The surface that the binder covers is a helical stretch of a pentapeptide repeat-containing protein, where phenylalanines, methionines and leucines lie among more polar side chains. The binder is a 92-residue minibinder that meets it with a helix and neighboring strands. Every structure and every verdict on binding here is predicted by computation, and none has been measured.

Target sequence: MNKNISNMYRNTTVDLDGQYFEKCIFQNCTIRFSGNDLFSLVGCKFESCKWSLDGPAANTIQFLRLMYKDMGDFGKQMVEATFENIKK

Starting binder sequence: GKVLRIIVEARARGGRLNPELNVFLNGRLIFHMAWDLKVKPLSKEEIYEAALQLALFLAKFRKSLDPSLGDVAELKVRKGEDSAIVTAILRS

Structure prediction before any mutation:
């Protein structure tokens, strides 16, 4: 896992996959997660940033959205159960 | 050629329904999910319909898995007293 300590990121896109960020500051950045690996954020500051999913992570969200929309109450129940399981 | 196999097993027990989804592409497991749902008592037909609904939903995603996959070519169903297994097969 690559370590990034006390860095400043401005006006750029930052990929989280496989990265360790500590005490970093992100200003006007797009923070992107693709879901190919985990990441860590420790003591970081985010100013005027937006968060984005792509790749496998975005596909997973799209799968859940369509399940919720296209499978009636059964689909809604499955999506809700998925998130309840996350809380355990 | 490519073969996508979608297998959904749904089991109903004690006010719970447990659908389990396994998806294979050319024999390799590429996706697995399982749920534990609180439900009213379900008939055999309702359990089957849940499993079928999930299998057909997954088939709608075939192009996201591989653009060459066609629609459902085979659909196999086994209904039990408190369970159902639906297998959908899609081919390029």

The site runs from Asn59 to Thr82 of the target, though the starting design cannot be placed on it with confidence. Each mutant carries substitutions in the binder and is compared with the parent, meaning the best design up to that point.

What happens when W35Y, on the binder's third strand, is combined with F61L on its helix? The mutant scores below the parent and is set aside. Both side chains become smaller, offering less surface to bury. Neither design has a reliable placement, however, so contacts cannot explain the result or divide it between the substitutions.

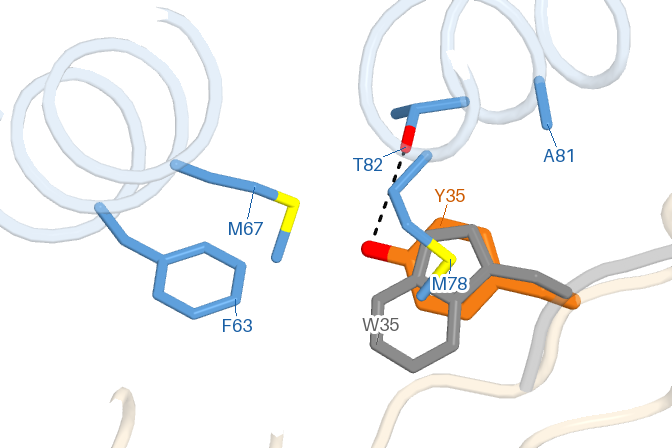
W35Y is shown with target Phe63, Met67, Met78, Ala81 and Thr82, with the old side chain in gray, the new one in orange and target residues in blue. Here and below, any dashes link polar atoms that lie close in one sampled model; only those that persist from model to model count as bonds in the text.

What about A50K, which puts a long, charged side chain on the helix? It is computed to be favorable, and this mutant becomes the parent. The binder now takes a defined position, with its Lys50 lying against target Phe74. Lysine can meet an aromatic ring with both its carbon chain and its positive tip, which may supply a contact beyond alanine's reach.

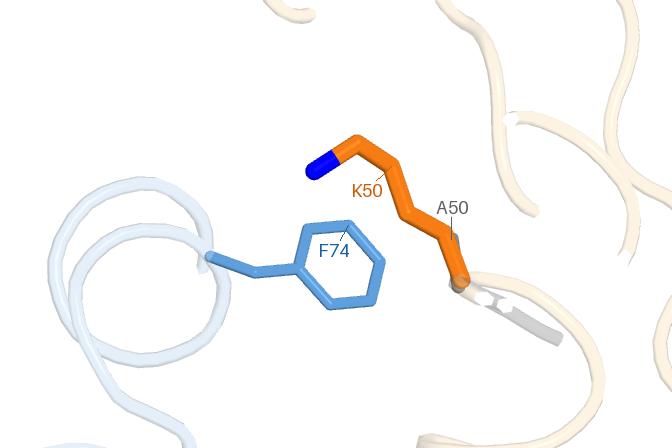
A50K is shown beside target Phe74.

Does reversing a charge on the third strand with K38E matter? The mutant scores level with the parent, so Lys38 stays. With either lysine or glutamate, this binder position hydrogen bonds to target Gln77 through its backbone, which probably explains why the side chain counts for so little.

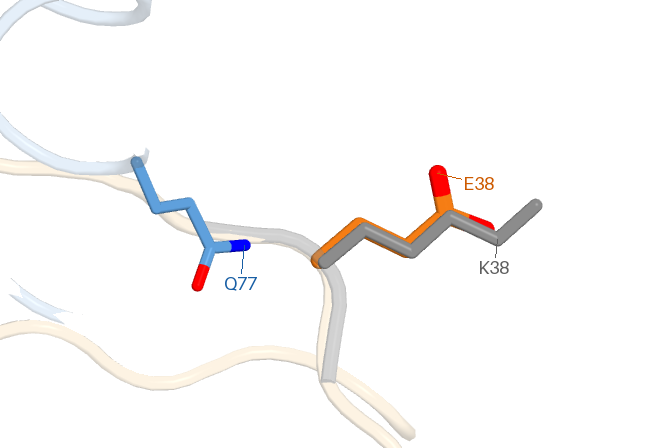
K38E is shown beside target Gln77.

How does the design take M33N on the third strand together with F61M on the helix? The pair is computed to be neutral and is not kept. Binder Met33 grazes target Phe63 and Thr82, while asparagine brushes only Thr82. Binder Phe61 rests against target Phe63 and Leu66, and methionine retains Leu66. The lost contacts with Phe63 seem to contribute little in this parent.

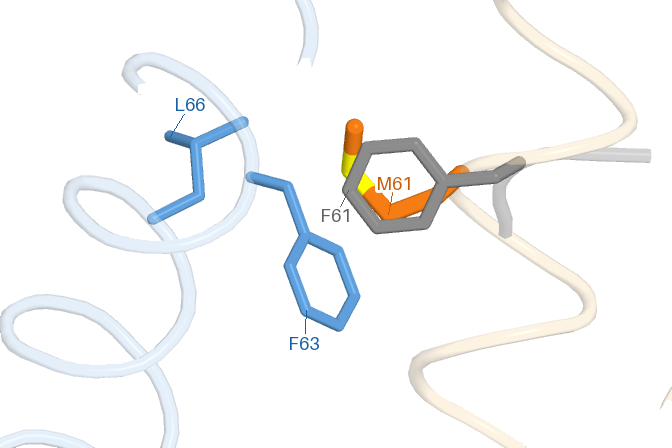
F61M is shown with target Phe63 and Leu66.

What does a short, branched hydrophobic residue do on the helix, as in K50V? It scores below the parent, and lysine remains. The parent's Lys50 reaches target Phe74, whereas the valine mutant has no dependable placement. Like alanine, valine lacks both the length and the charge of lysine, and either could matter.

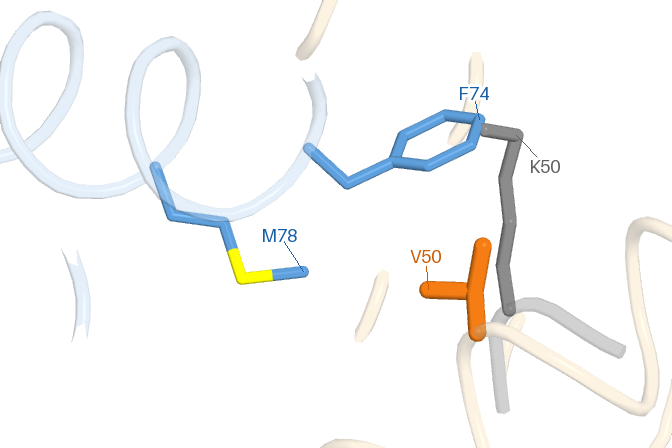
K50V is shown with target Phe74 and Met78.

How does lysine fare on the third strand, in L37K? This substitution is computed to be strongly unfavorable and is dropped. Binder Leu37 nestles among target Phe74, Gln77 and Met78, and with lysine the modelled complex becomes uncertain. The likely cost is putting a charge into a largely oily patch, where it would have to give up surrounding water.

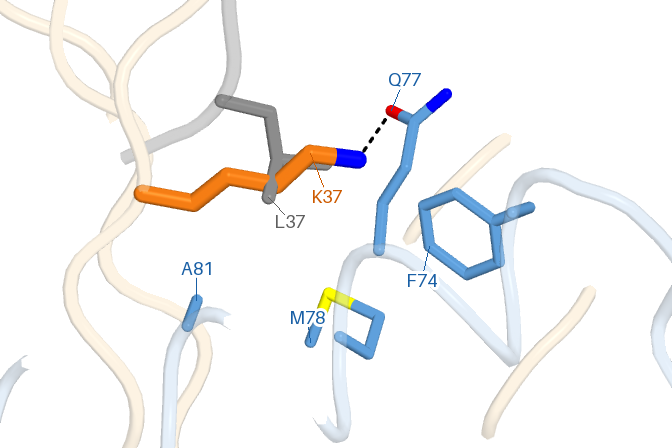
L37K is shown with target Phe74, Gln77, Met78 and Ala81.

What follows from making Q53F and K63R together on the helix? The mutant scores above the parent, and both substitutions are carried forward. Binder Gln53 touches target Met71 and hydrogen bonds to its backbone. Phenylalanine gives up that bond but keeps the contact, offering a ring well suited to methionine's sulfur. Binder position 63 has no lasting contact as lysine or arginine.

Elsewhere, binder Met33 settles against target Phe63, binder Phe61 reaches target Gln62, and binder Leu65 meets target Asn59. The interface broadens, but the gain cannot be assigned to either substitution alone.

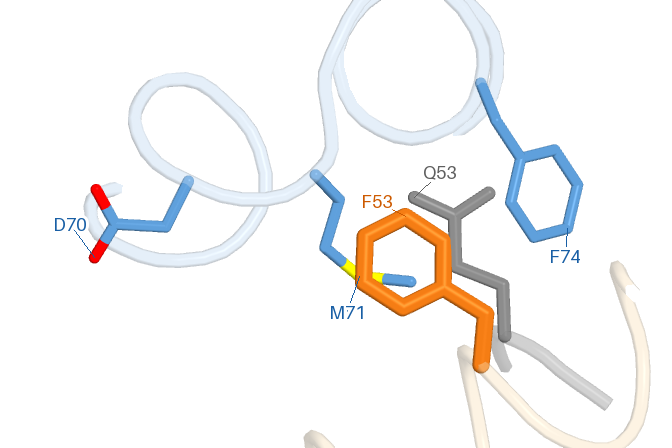
Q53F is shown with target Asp70, Met71 and Phe74.

What is the effect of L54N, which gives the helix a polar side chain of similar size? It scores far below the parent, so Leu54 is retained. The leucine lies against target Met71 and Met78, while asparagine keeps only Met78. A new contact between binder Leu17 and target Phe74 does not compensate. Methionines are poor hydrogen-bonding partners, so an amide is probably costly to bury here.

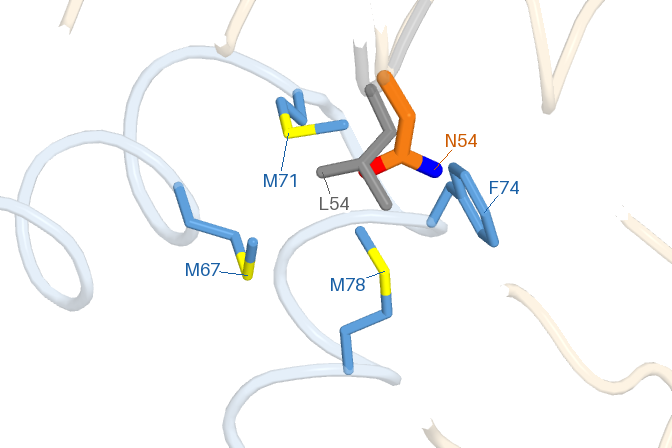
L54N is shown with target Met67, Met71, Phe74 and Met78.

Does an aromatic ring on the third strand, through L37F, change anything? The mutant scores about the same as the parent and is not adopted. Phenylalanine preserves leucine's contacts with target Phe74, Gln77 and Met78 and extends to Ala81. There appears to be room for a larger hydrophobic group, though the added contact brings no predicted benefit.

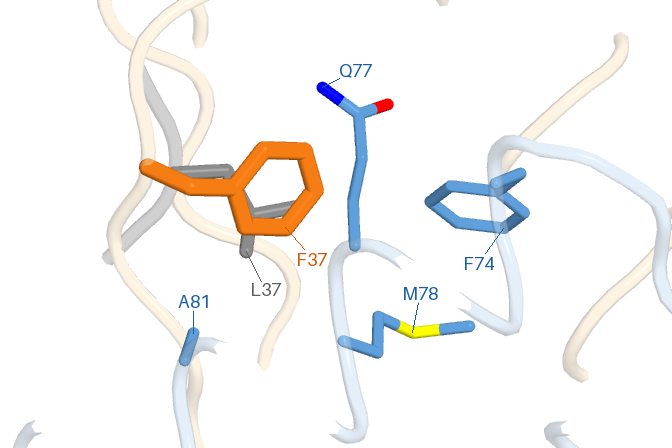
L37F is shown with target Phe74, Gln77, Met78 and Ala81.

What if the second strand takes P19F while the helix takes F57W? The combination is computed to be highly unfavorable, and neither is kept. Binder position 19 still meets target Phe74, and tryptophan at 57 still covers target Phe63, Leu66, Met67 and Met71.

The differences lie nearby: binder Met33 gains target Thr82 and binder Phe53 gains target Phe74, but binder Leu54 loses target Met71. Added bulk may shift the fit, or removing proline may alter the strand. This mutant cannot separate those explanations.

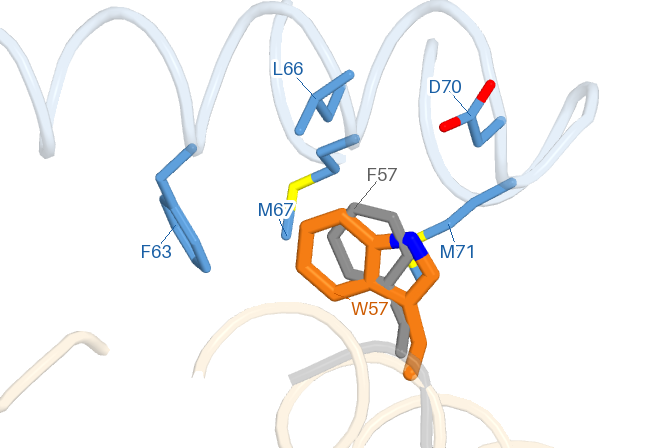
F57W is shown with target Phe63, Leu66, Met67, Asp70 and Met71.

How does K38E behave now that the parent carries Phe53 and Arg63? It is again computed to be neutral, and the parent stands. The backbone hydrogen bond to target Gln77 persists, as expected for an interaction that needs no side-chain atoms.

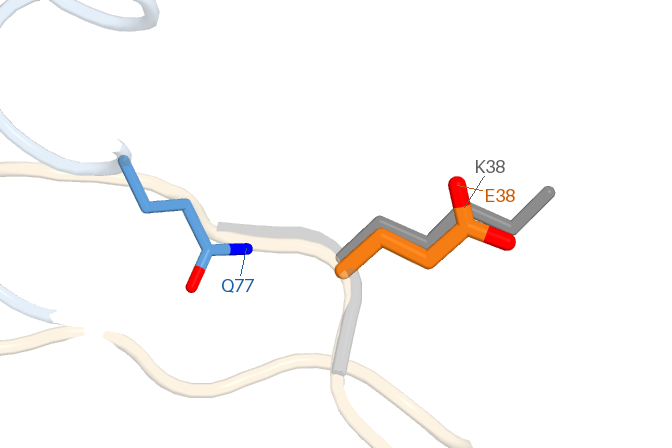
K38E is drawn with target Gln77.

What comes of K50M, which offers an uncharged side chain of nearly lysine's length? The mutant scores far below the parent and is discarded. In place of a defined complex with binder Lys50 against target Phe74, there is no trustworthy arrangement. Since alanine, valine and methionine all trail lysine, its charged amine may matter, although no salt bridge appears to confirm this.

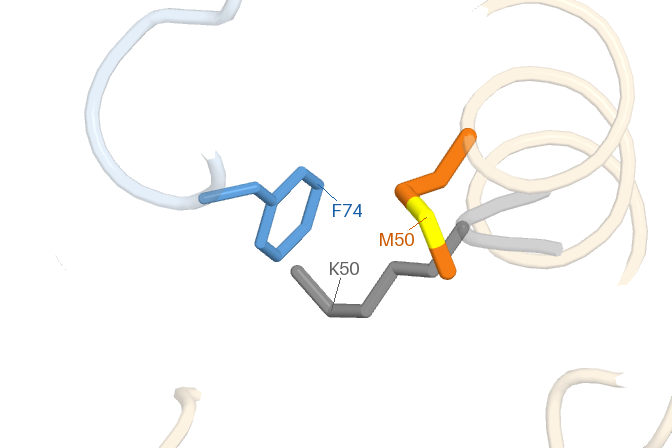
K50M is shown beside target Phe74.

How does the helix respond to L58T, a smaller and more polar residue? The substitution is computed to be favorable and joins the parent. Threonine touches target Phe63 just as leucine does, while binder Leu21 now meets that ring too and binder Phe61 reaches target Asn59. One plausible reading is that trimming this side chain lets its neighbors approach the target.

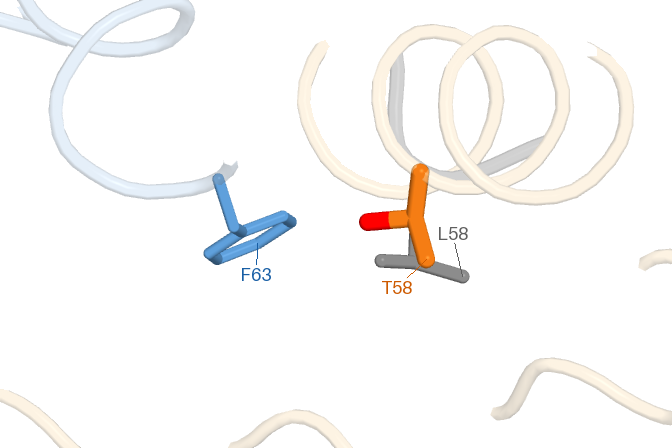
L58T is shown beside target Phe63.

What about K38R, which keeps the positive charge but changes its shape? It scores on a par with the parent, so lysine stays. Arginine makes the same backbone hydrogen bond to target Gln77, further suggesting that the strand's position matters more here than its side chain.

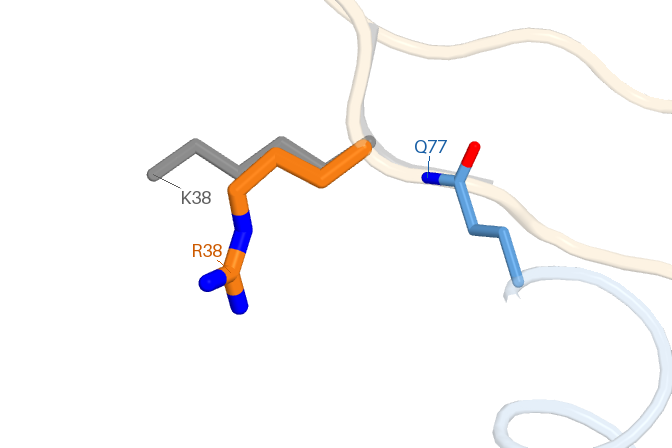
K38R is shown beside target Gln77.

What happens when F53L trades a ring on the helix for a branched chain? The computed result is essentially unchanged, and Phe53 is retained. Both residues lean on target Met71, so hydrophobic contact seems sufficient here, without any special need for aromaticity.

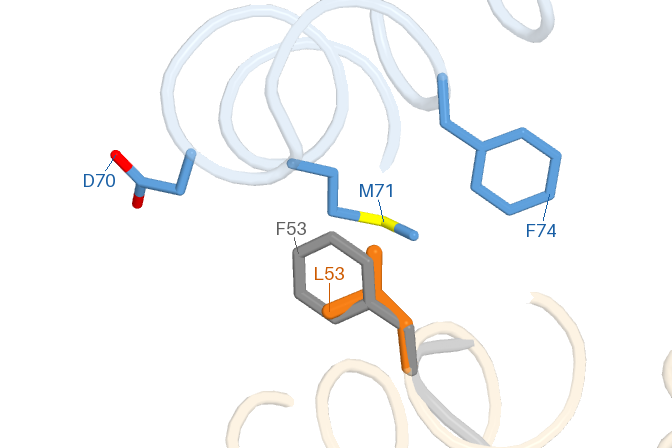
F53L is shown with target Asp70, Met71 and Phe74.

And what of F57V, a helical turn farther along? This mutant scores below the parent and is not carried on. Binder Phe57 spans target Phe63, Leu66, Met67 and Met71, whereas valine reaches only Leu66 and Met71. Binder Lys60 gains a salt bridge to target Asp70, but that apparently does not repay the lost hydrophobic coverage.

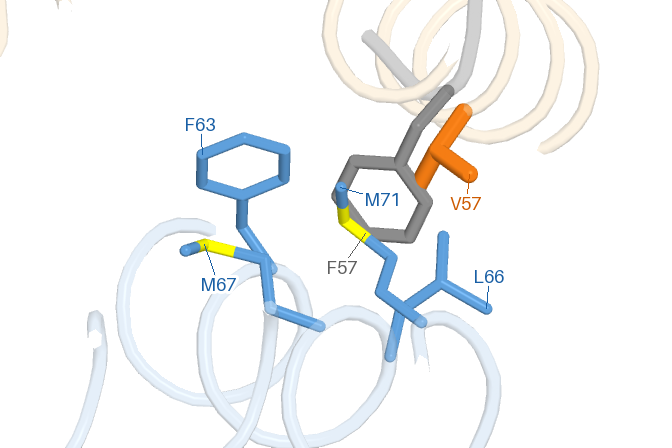
F57V is shown with target Phe63, Leu66, Met67 and Met71.

How does L21W on the second strand fare? It is computed to be very unfavorable, leaving the parent in place. Binder Leu21 sits against target Phe63, but the tryptophan mutant cannot be positioned reliably. The large indole may crowd this part of the interface or disturb the binder's own fold.

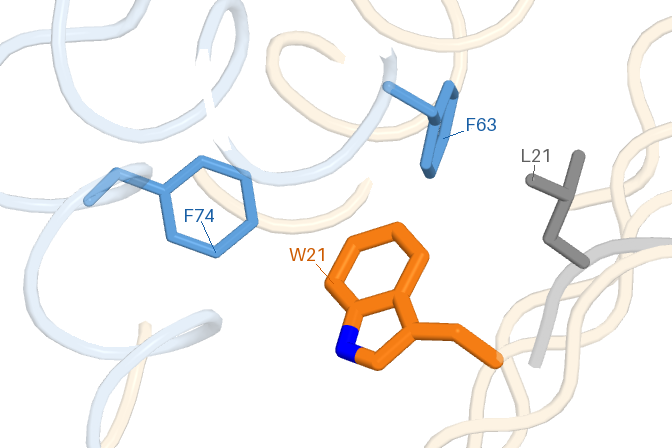
L21W, laid onto the parent's pose, is shown with target Phe63 and Phe74.

What results from pairing L21V with N22S on the same strand? The mutant scores roughly even with the parent and is not taken up. Valine loses leucine's steady contact with target Phe63, while binder Trp35 gains contact with that ring, perhaps compensating. Neither asparagine nor serine at binder position 22 engages the target consistently.

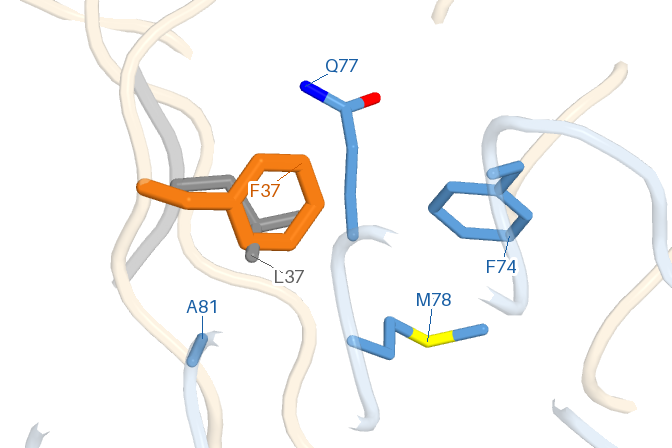
L37F is drawn with target Phe74, Gln77, Met78 and Ala81.



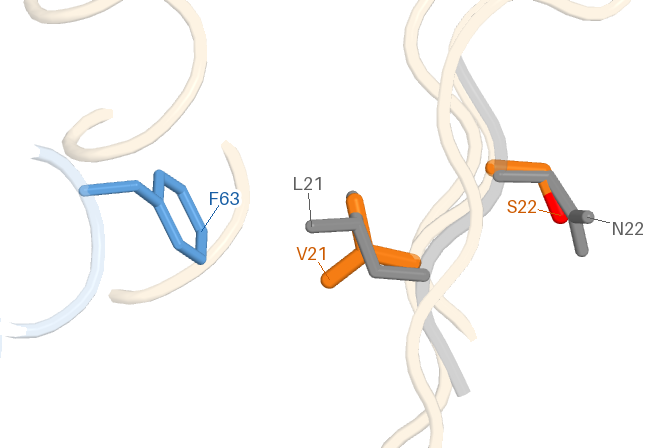
L21V and N22S are shown with target Phe63.

The best design overall carries A50K, Q53F, L58T and K63R. It scores far above the start and has a confidently predicted interface. It also serves as the parent for a repeat of L37F, made between the two mutants at position 21. That substitution is once more computed to be neutral and is left out, since it keeps the contacts with target Phe74, Gln77 and Met78 and adds Ala81 to no evident advantage.

Final binder sequence: GKVLRIIVEARARGGRLNPELNVFLNGRLIFHMAWDLKVKPLSKEEIYEKALFLALFTAKFRRSLDPSLGDVAELKVRKGEDSAIVTAILRS

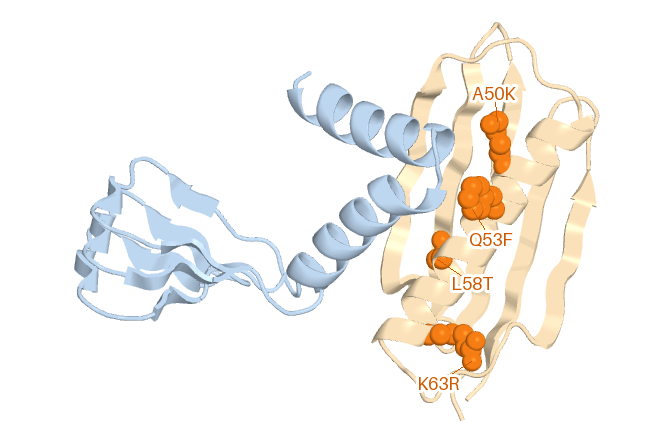
The whole final complex is shown with the target in pale blue, the binder in pale orange and the side chains that differ from the start as orange spheres.

The predictions favor a closely fitted hydrophobic surface over the target's Phe63, Met67, Met71, Phe74 and Met78. On the binder's helix, they favor lysine at 50 against target Phe74, phenylalanine or leucine at 53, leucine at 54 against the methionines, a broad phenylalanine at 57 and a compact threonine at 58. Binder Phe61 and Leu65 extend the modelled interface toward target Asn59.

On the binder's strands, the predictions favor leucine or phenylalanine at 37 and a modest aliphatic residue at 21. Binder Trp35 covers target Met67 and Met78 and hydrogen bonds to target Thr82 and the backbone of Met78, while binder Pro19, Phe31 and Met33 add further packing. Position 38 works through its backbone and accepts either charge. The changes to avoid, by these predictions, are a charge at 37, a polar amide at 54, an uncharged hydrophobic replacement for Lys50, a small side chain at 57, and extra bulk at 21 or at 19 and 57 together.